# Mutating a minibinder against NIS1

The target was the secreted protein NIS1 from Leotiomycetes.

Target sequence: MRFSTATISSALTALTFLVPANARIAGVAAPAVIAPGTPFVVQLLTENYIQTVYDVSAAFGLSPAPGYQGALGTTIGSVYIGPGKSNILEPLNFTVSIDSDTIYGQKTLTAAVMSLYGVSSSPALTGFNVTVTVGKETSTDYVQSSGSIVF

Starting binder: DEELARLFRDNPPSSPQYAAGFEEVFRAILAEEGLDEDDLSPAEMDEVSHKANEAIREMQRQAQHQ

In silico complex, binder last:
């Protein structure tokens, strides 16, 4: 039974119903041009979600464009994520690099993210990819994925 | 509609107000598509969550004036 329908109910609802925002990883972003052998930041992009999400880890790979379905390519980095960086609406930033001998041209950068969804901690492996150019100088411009892929 | 757009404009995504609005949009899409919240497959959960975020972004785009 609700107390008072006007001022007190609204104030109590606002204070009592502090619903924590849930978030999942929904994309990857990277510099449009990446120089071999030079560190750069890859981002995992987040969005609101209906369930709590625990992101365990991510791995990043590079392959010739357009890449292969279900394949990461050459591993360029992997990271632990953990509870302190899960279920938040801020993008996650990680520093990786590609091999200094990488041939110039268009490549597919792929992220594979292992996460536990909901109160049941249901495991899922989700992928994201973006087309980048390996070239002389790492750009400040970023490109981002437009969807997810299944591994 | 206009009230939801204002809610999403005036509150950051991490706020409880935004989260409550997101849940409202999520449930509205479930109702529109005839889906049961208690019986969603993982694929349906993912798709409806994505649609909800797209709908919110569209509301913000239409309401945004600078």

All structures and binding changes described here came from a computational model, and none was observed experimentally.

## Round 1

With the starting binder as the reference, P to N at position 13 and F to D at position 22 made predicted affinity fall sharply. The binder's loop residue P13 had touched target L89 and hydrogen-bonded through its backbone to target N48. F22, in helix 2, had rested against target N48, Y49 and I50. The variant could not be placed reliably. A charged group replacing an interface ring was a plausible cause, though either mutation could have contributed.

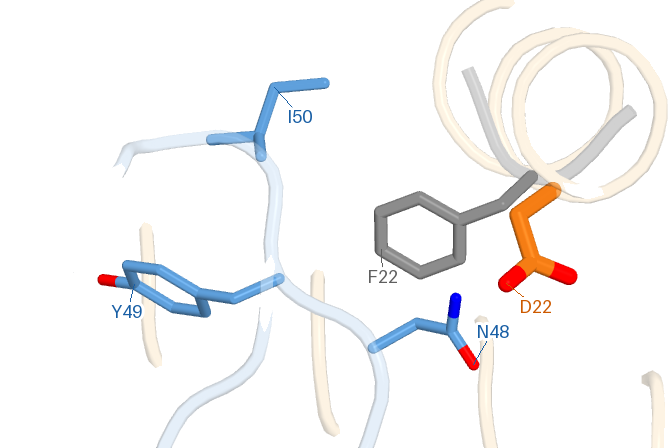
F22D laid onto the earlier pose beside target N48, Y49 and I50, with the old side chain gray, the new one orange and target residues blue. Each close-up shows one of several predicted models, with close polar atoms joined by dashes; the discussion ignores those that don't recur across predictions.

## Round 2

F to Y at position 26, together with N to H at position 53, raised predicted affinity. In helix 2, Y26 met target I50 as phenylalanine had. In helix 3, H53 kept asparagine's contact with target E47 and its hydrogen bond to the target's N48 backbone, and also lay against N48. Elsewhere, binder E23 gained target V19, while F22 lost target I50 and M45 lost target Y49.

Histidine can hydrogen-bond while offering a flat ring, which may have suited this site, but the two mutations were not separated. Both entered the reference.

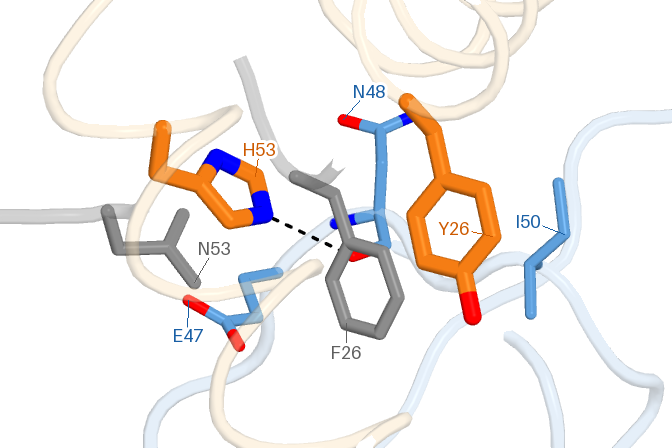
N53H and F26Y with target E47, N48 and I50.

## Round 3

The predicted effect of S to L at position 49 was strongly negative. The binder's small serine, in helix 3, had sat against target Y49, and with leucine no dependable complex emerged. The likely explanation was a close fit with little room for a bulkier side chain.

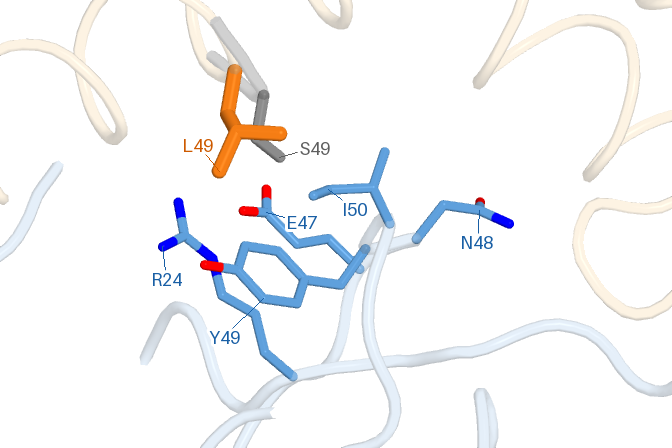
S49L with target R24, E47, N48, Y49 and I50.

## Round 4

P to Y at position 42 was computed to be favorable. The proline, in helix 3, had made no lasting contact with the target, whereas tyrosine reached target Y117 and A124. Its large ring probably helped by covering aromatic and nonpolar surface that had gone unused. Y42 was carried forward.

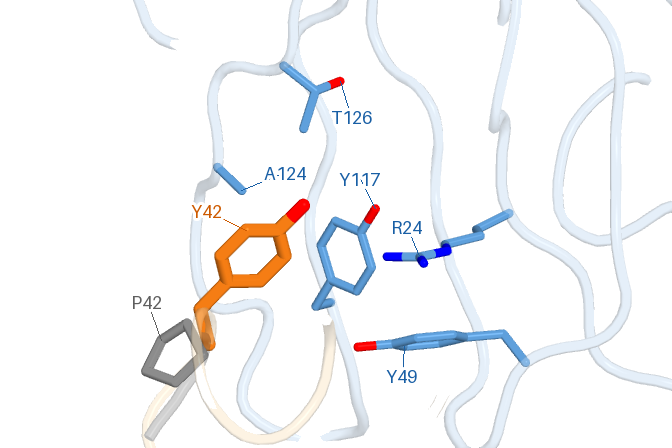
P42Y with target R24, Y49, Y117, A124 and T126.

## Round 5

Combining M to S at position 45 with H to N at position 53 gave a variant far inferior by the score. In helix 3, serine exchanged methionine's contact with target Q51 for a hydrogen bond to target Y49. Asparagine still touched target E47 and bonded to the N48 backbone, but lost histidine's additional contact with N48. The new hydrogen bond apparently could not make up for the reduced packing at the two positions.

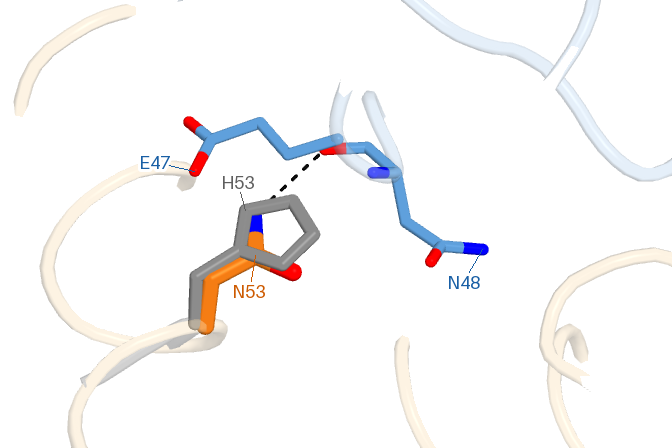
H53N with target E47 and N48, the old binder laid onto the new pose.

## Round 6

Predicted affinity fell with H to Q at position 53. Like asparagine, glutamine preserved the contact with target E47 and the hydrogen bond to the target's N48 backbone without otherwise resting on N48. Since this mutation came alone, it suggested that the histidine ring supplied a fit that an amide could not.

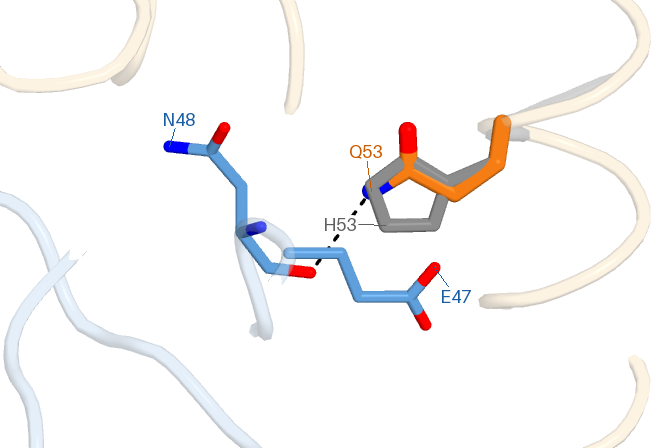
H53Q with target E47 and N48, the old binder laid onto the new pose.

## Round 7

E to S at position 23 and S to K at position 49 were computed to be highly unfavorable together. Binder E23, in helix 2, had touched target V19 and I50, and S49 had adjoined target Y49. The variant's placement was uncertain. Serine may have been too short at 23, and lysine may have crowded position 49 as leucine seemed to, but their shares were unresolved.

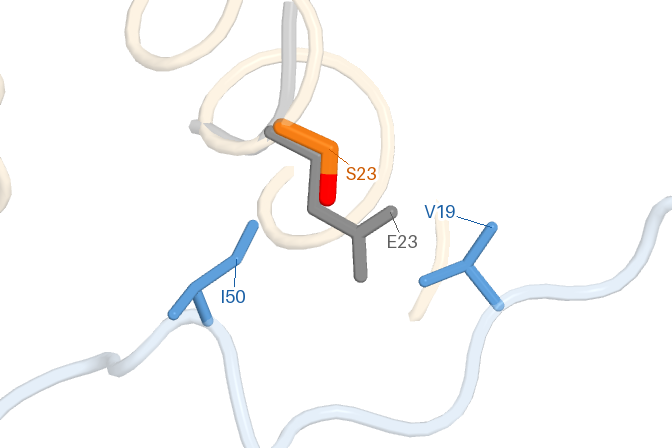
E23S laid onto the earlier pose beside target V19 and I50.

## Round 8

F to M at position 22 lowered predicted affinity steeply. The phenylalanine had lain against target N48 and Y49, and the model found no convincing arrangement with methionine. Because methionine is also hydrophobic, the result implied that the position depended on the shape of a rigid, flat ring as well as on nonpolar character.

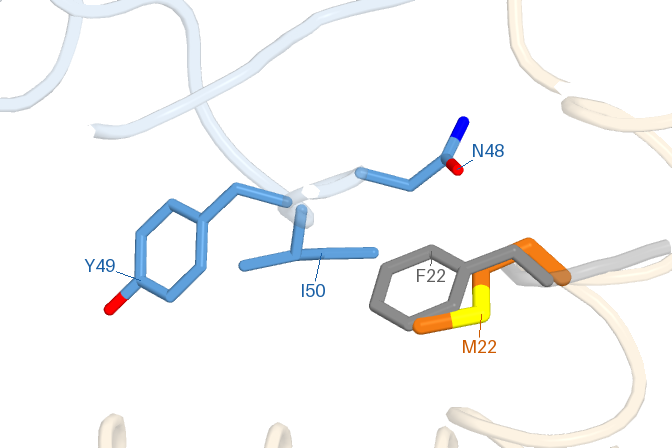
F22M laid onto the earlier pose beside target N48, Y49 and I50.

## Round 9

The pair P to K at position 13 and A to L at position 20 had a large negative predicted effect. K13 only grazed target N48 and L89, without the backbone hydrogen bond that P13 had made. In helix 2, L20 lost alanine's contact with target V19, and the binder shifted on the target. A more flexible loop, excess bulk at 20, or both could have displaced it.

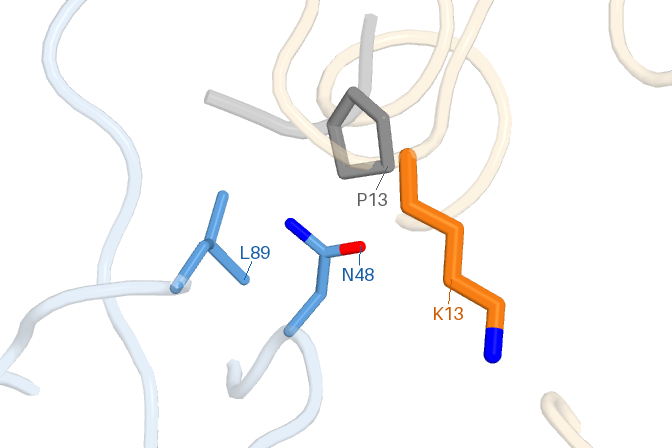
P13K with target N48 and L89.

## Round 10

P to A at position 13, made with S to L at position 49, proved far inferior by the score. The model could not settle on a binding position, leaving in doubt P13's contacts with target N48 and L89 and S49's with target Y49. Leucine at 49 had already been very damaging alone in round 3, so little could be inferred about alanine at 13.

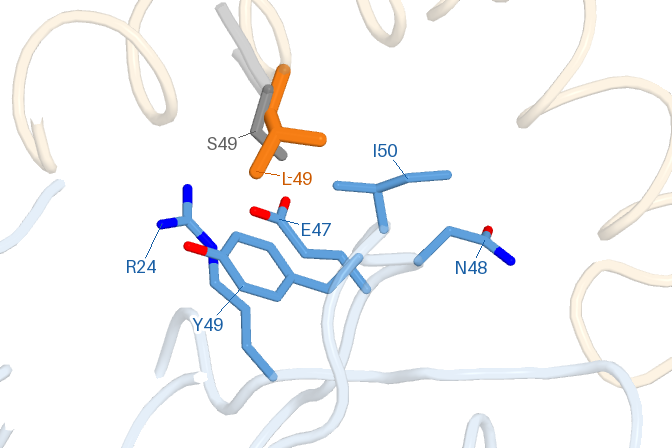
S49L with target R24, E47, N48, Y49 and I50.

## Round 11

After P to E at position 16, predicted affinity dropped a long way. This proline in helix 2 had only brushed target V19, yet the variant had no reliable bound arrangement. So faint a contact did not explain the result. Proline may have shaped the beginning of the helix, or a charge may have been unwelcome beside the target's nonpolar L18 and V19.

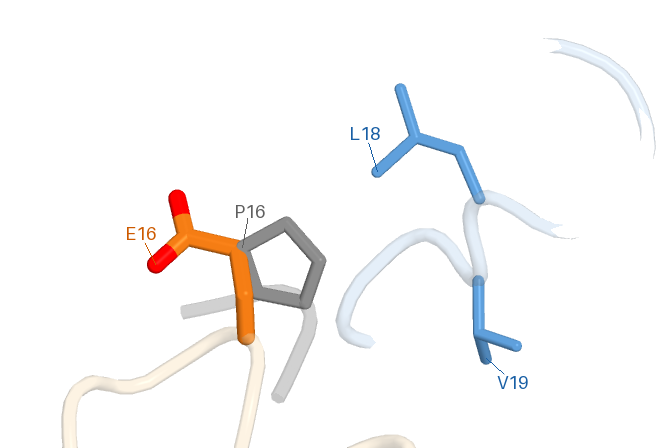
P16E laid onto the earlier pose beside target L18 and V19.

## Round 12

M to I at position 45 was computed to be unfavorable. Isoleucine retained methionine's contact with target Q51 and added one with target Y49, so the contacts alone did not account for the decline. Its branching close to the backbone may have fitted helix 3 less comfortably than methionine's flexible chain.

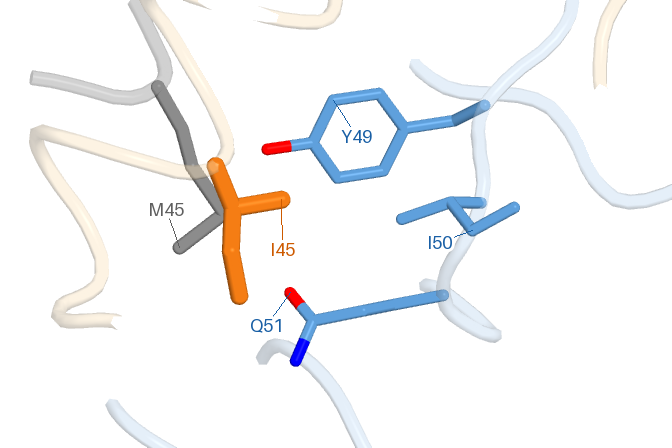
M45I with target Y49, I50 and Q51.

## Round 13

For A to R at position 20 plus M to D at position 45, the predicted effect was heavily negative. R20 scarcely reached target V19, which alanine had touched. D45 lay against target Y49 and hydrogen-bonded to it, but gave up target Q51. The binder moved, and its Y42 picked up target T126. As in round 5, a short polar residue at 45 made a new bond in a poorer design, although arginine could also have been responsible here.

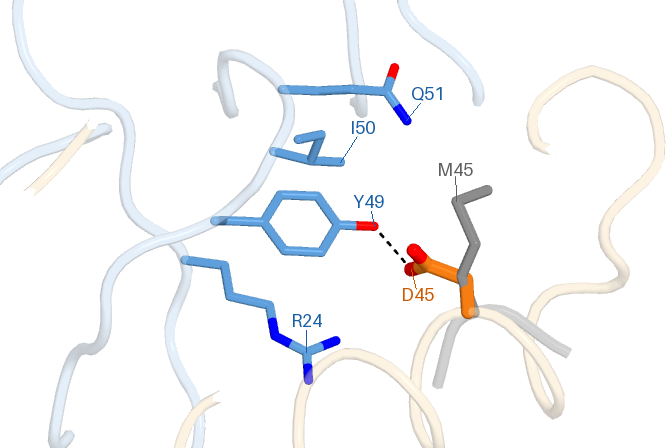
M45D with target R24, Y49, I50 and Q51.

## Round 14

F to A at position 22 and R to K at position 27 brought a large fall in predicted affinity, and no trustworthy complex was obtained. Alanine removed the ring that had met target N48 and Y49. Lysine preserved the charge of R27, a helix 2 residue only marginally touching target I50. Given round 8, losing F22 was the likelier cause.

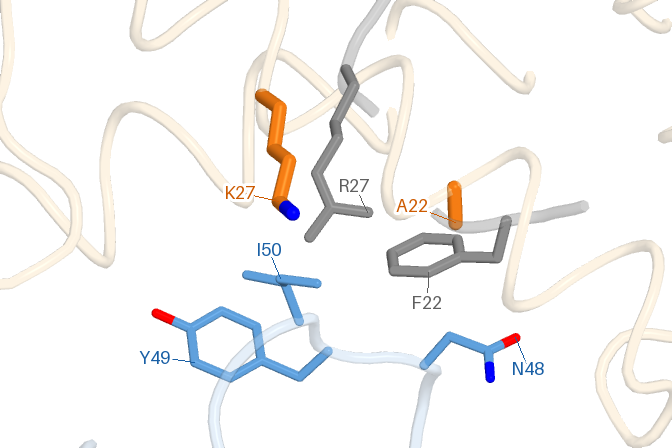
F22A and R27K laid onto the earlier pose beside target N48, Y49 and I50.

## Round 15

The variant with P to L at position 16 and F to L at position 22 was much inferior by the score. It could not be positioned with confidence, so neither P16's faint contact with target V19 nor F22's contacts with target N48 and Y49 had a clear replacement. Both positions had been sensitive to single mutations, and leucine offered neither proline's backbone constraint nor phenylalanine's flat face.

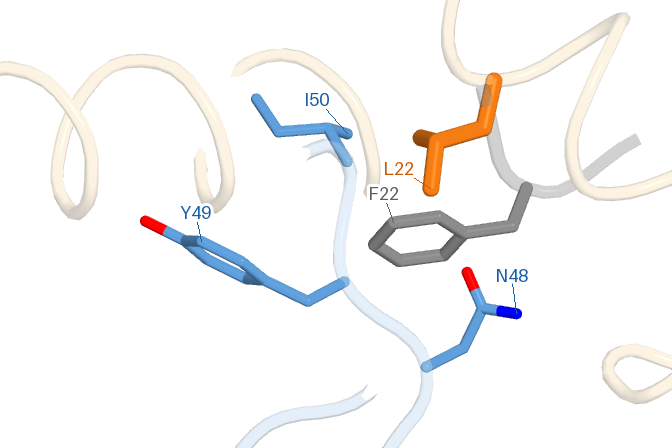
F22L laid onto the earlier pose beside target N48, Y49 and I50.

## Round 16

Predicted affinity rose with A to S at position 20 and E to H at position 32, both in helix 2. Alanine had simply touched target V19, whereas serine hydrogen-bonded to the backbone of target F17 and V19 and rested against L18. E32 had lacked a persistent target contact, but H32 met target F3. Binder E3 also gained target L12, and E24 gained target A14.

A small hydroxyl group can satisfy exposed loop backbone, which may explain why serine fitted where leucine and arginine had lost contact. Histidine offered a ring to an aromatic neighbor. Neither could be credited alone, and both joined the reference.

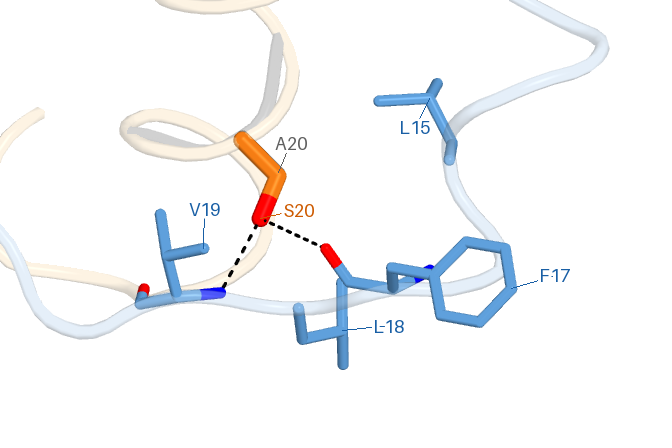
A20S with target L15, F17, L18 and V19, the old binder laid onto the new pose.

## Round 17

E to K at position 23 was computed to be strongly unfavorable. Lysine touched target V19 and I50 just as glutamate had, though the neighboring binder E24 lost target A14. These modest changes did not explain so large an effect. Reversing the charge may have disturbed electrostatics within the binder or across the interface.

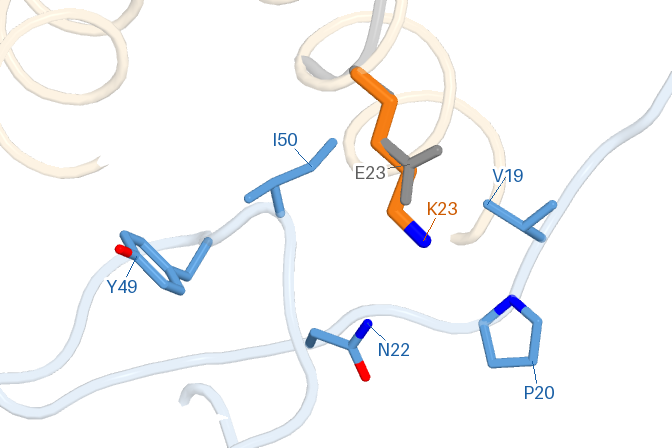
E23K with target V19, P20, N22, Y49 and I50.

## Round 18

Together, P to F at position 13 and M to F at position 45 sent predicted affinity far down. P13 had engaged target N48 and L89, and M45 had touched target Q51, but the variant's location on the target was unclear. The large rings may have been hard to accommodate, or the loop may have needed proline's rigidity.

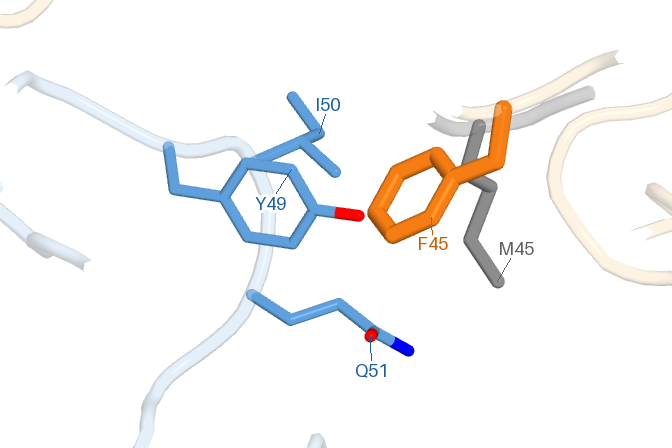
M45F laid onto the earlier pose beside target Y49, I50 and Q51.

## Round 19

L to E at position 7 had a severely negative predicted effect. This leucine in helix 1 had lain against target L15, while glutamate kept no consistent target contact. Binder E3 also lost target L12, P13 lost target L89, and S20 lost target L18. Replacing one partner of a hydrophobic pair with a charge seemed to loosen the wider interface.

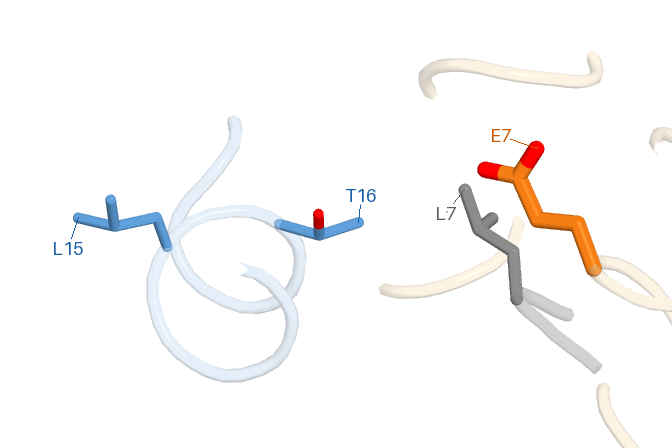
L7E with target L15 and T16.

## The final design

The reference from round 16 was the best design overall, far superior to the start by the score, and its interface was predicted with confidence. It carried A to S at position 20, F to Y at position 26, E to H at position 32, P to Y at position 42 and N to H at position 53.

Final binder: DEELARLFRDNPPSSPQYASGFEEVYRAILAHEGLDEDDLSYAEMDEVSHKAHEAIREMQRQAQHQ

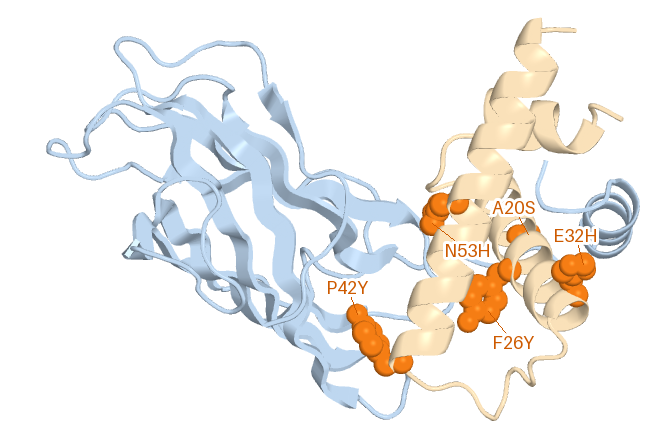
The whole final complex, with the target pale blue, the binder pale orange and side chains that differ from the start as orange spheres.

## What the predictions favored

Around target E47 to Q51, the predictions favored an aromatic ring at binder position 22, a small serine at 49, histidine at 53 and a flexible methionine at 45. Y26 covered target I50, and glutamate was preferred to lysine at 23. Nearby, a tyrosine at 42 extended the interface to target Y117 and A124. Binder D46 formed a salt bridge with target R24, though its contribution was never tested.

Toward the target's N-terminus, the predictions favored a hydrophobic residue at binder position 7 against target L15, with L4 and M59 also covering target I8. They also favored the pairing of a small hydrogen-bonding serine at 20, facing the target's loop backbone, with histidine at 32 beside target F3. Proline was preferred at 16, and P13 appeared worth keeping, although it was only ever mutated alongside another residue.

The changes to avoid, by these predictions, were losing the ring at 22, adding bulk at 49, putting a negative charge at 7 or 16, and reversing the charge at 23. Long side chains at 20 and short polar ones at 45 also looked risky, though they appeared only in paired mutations.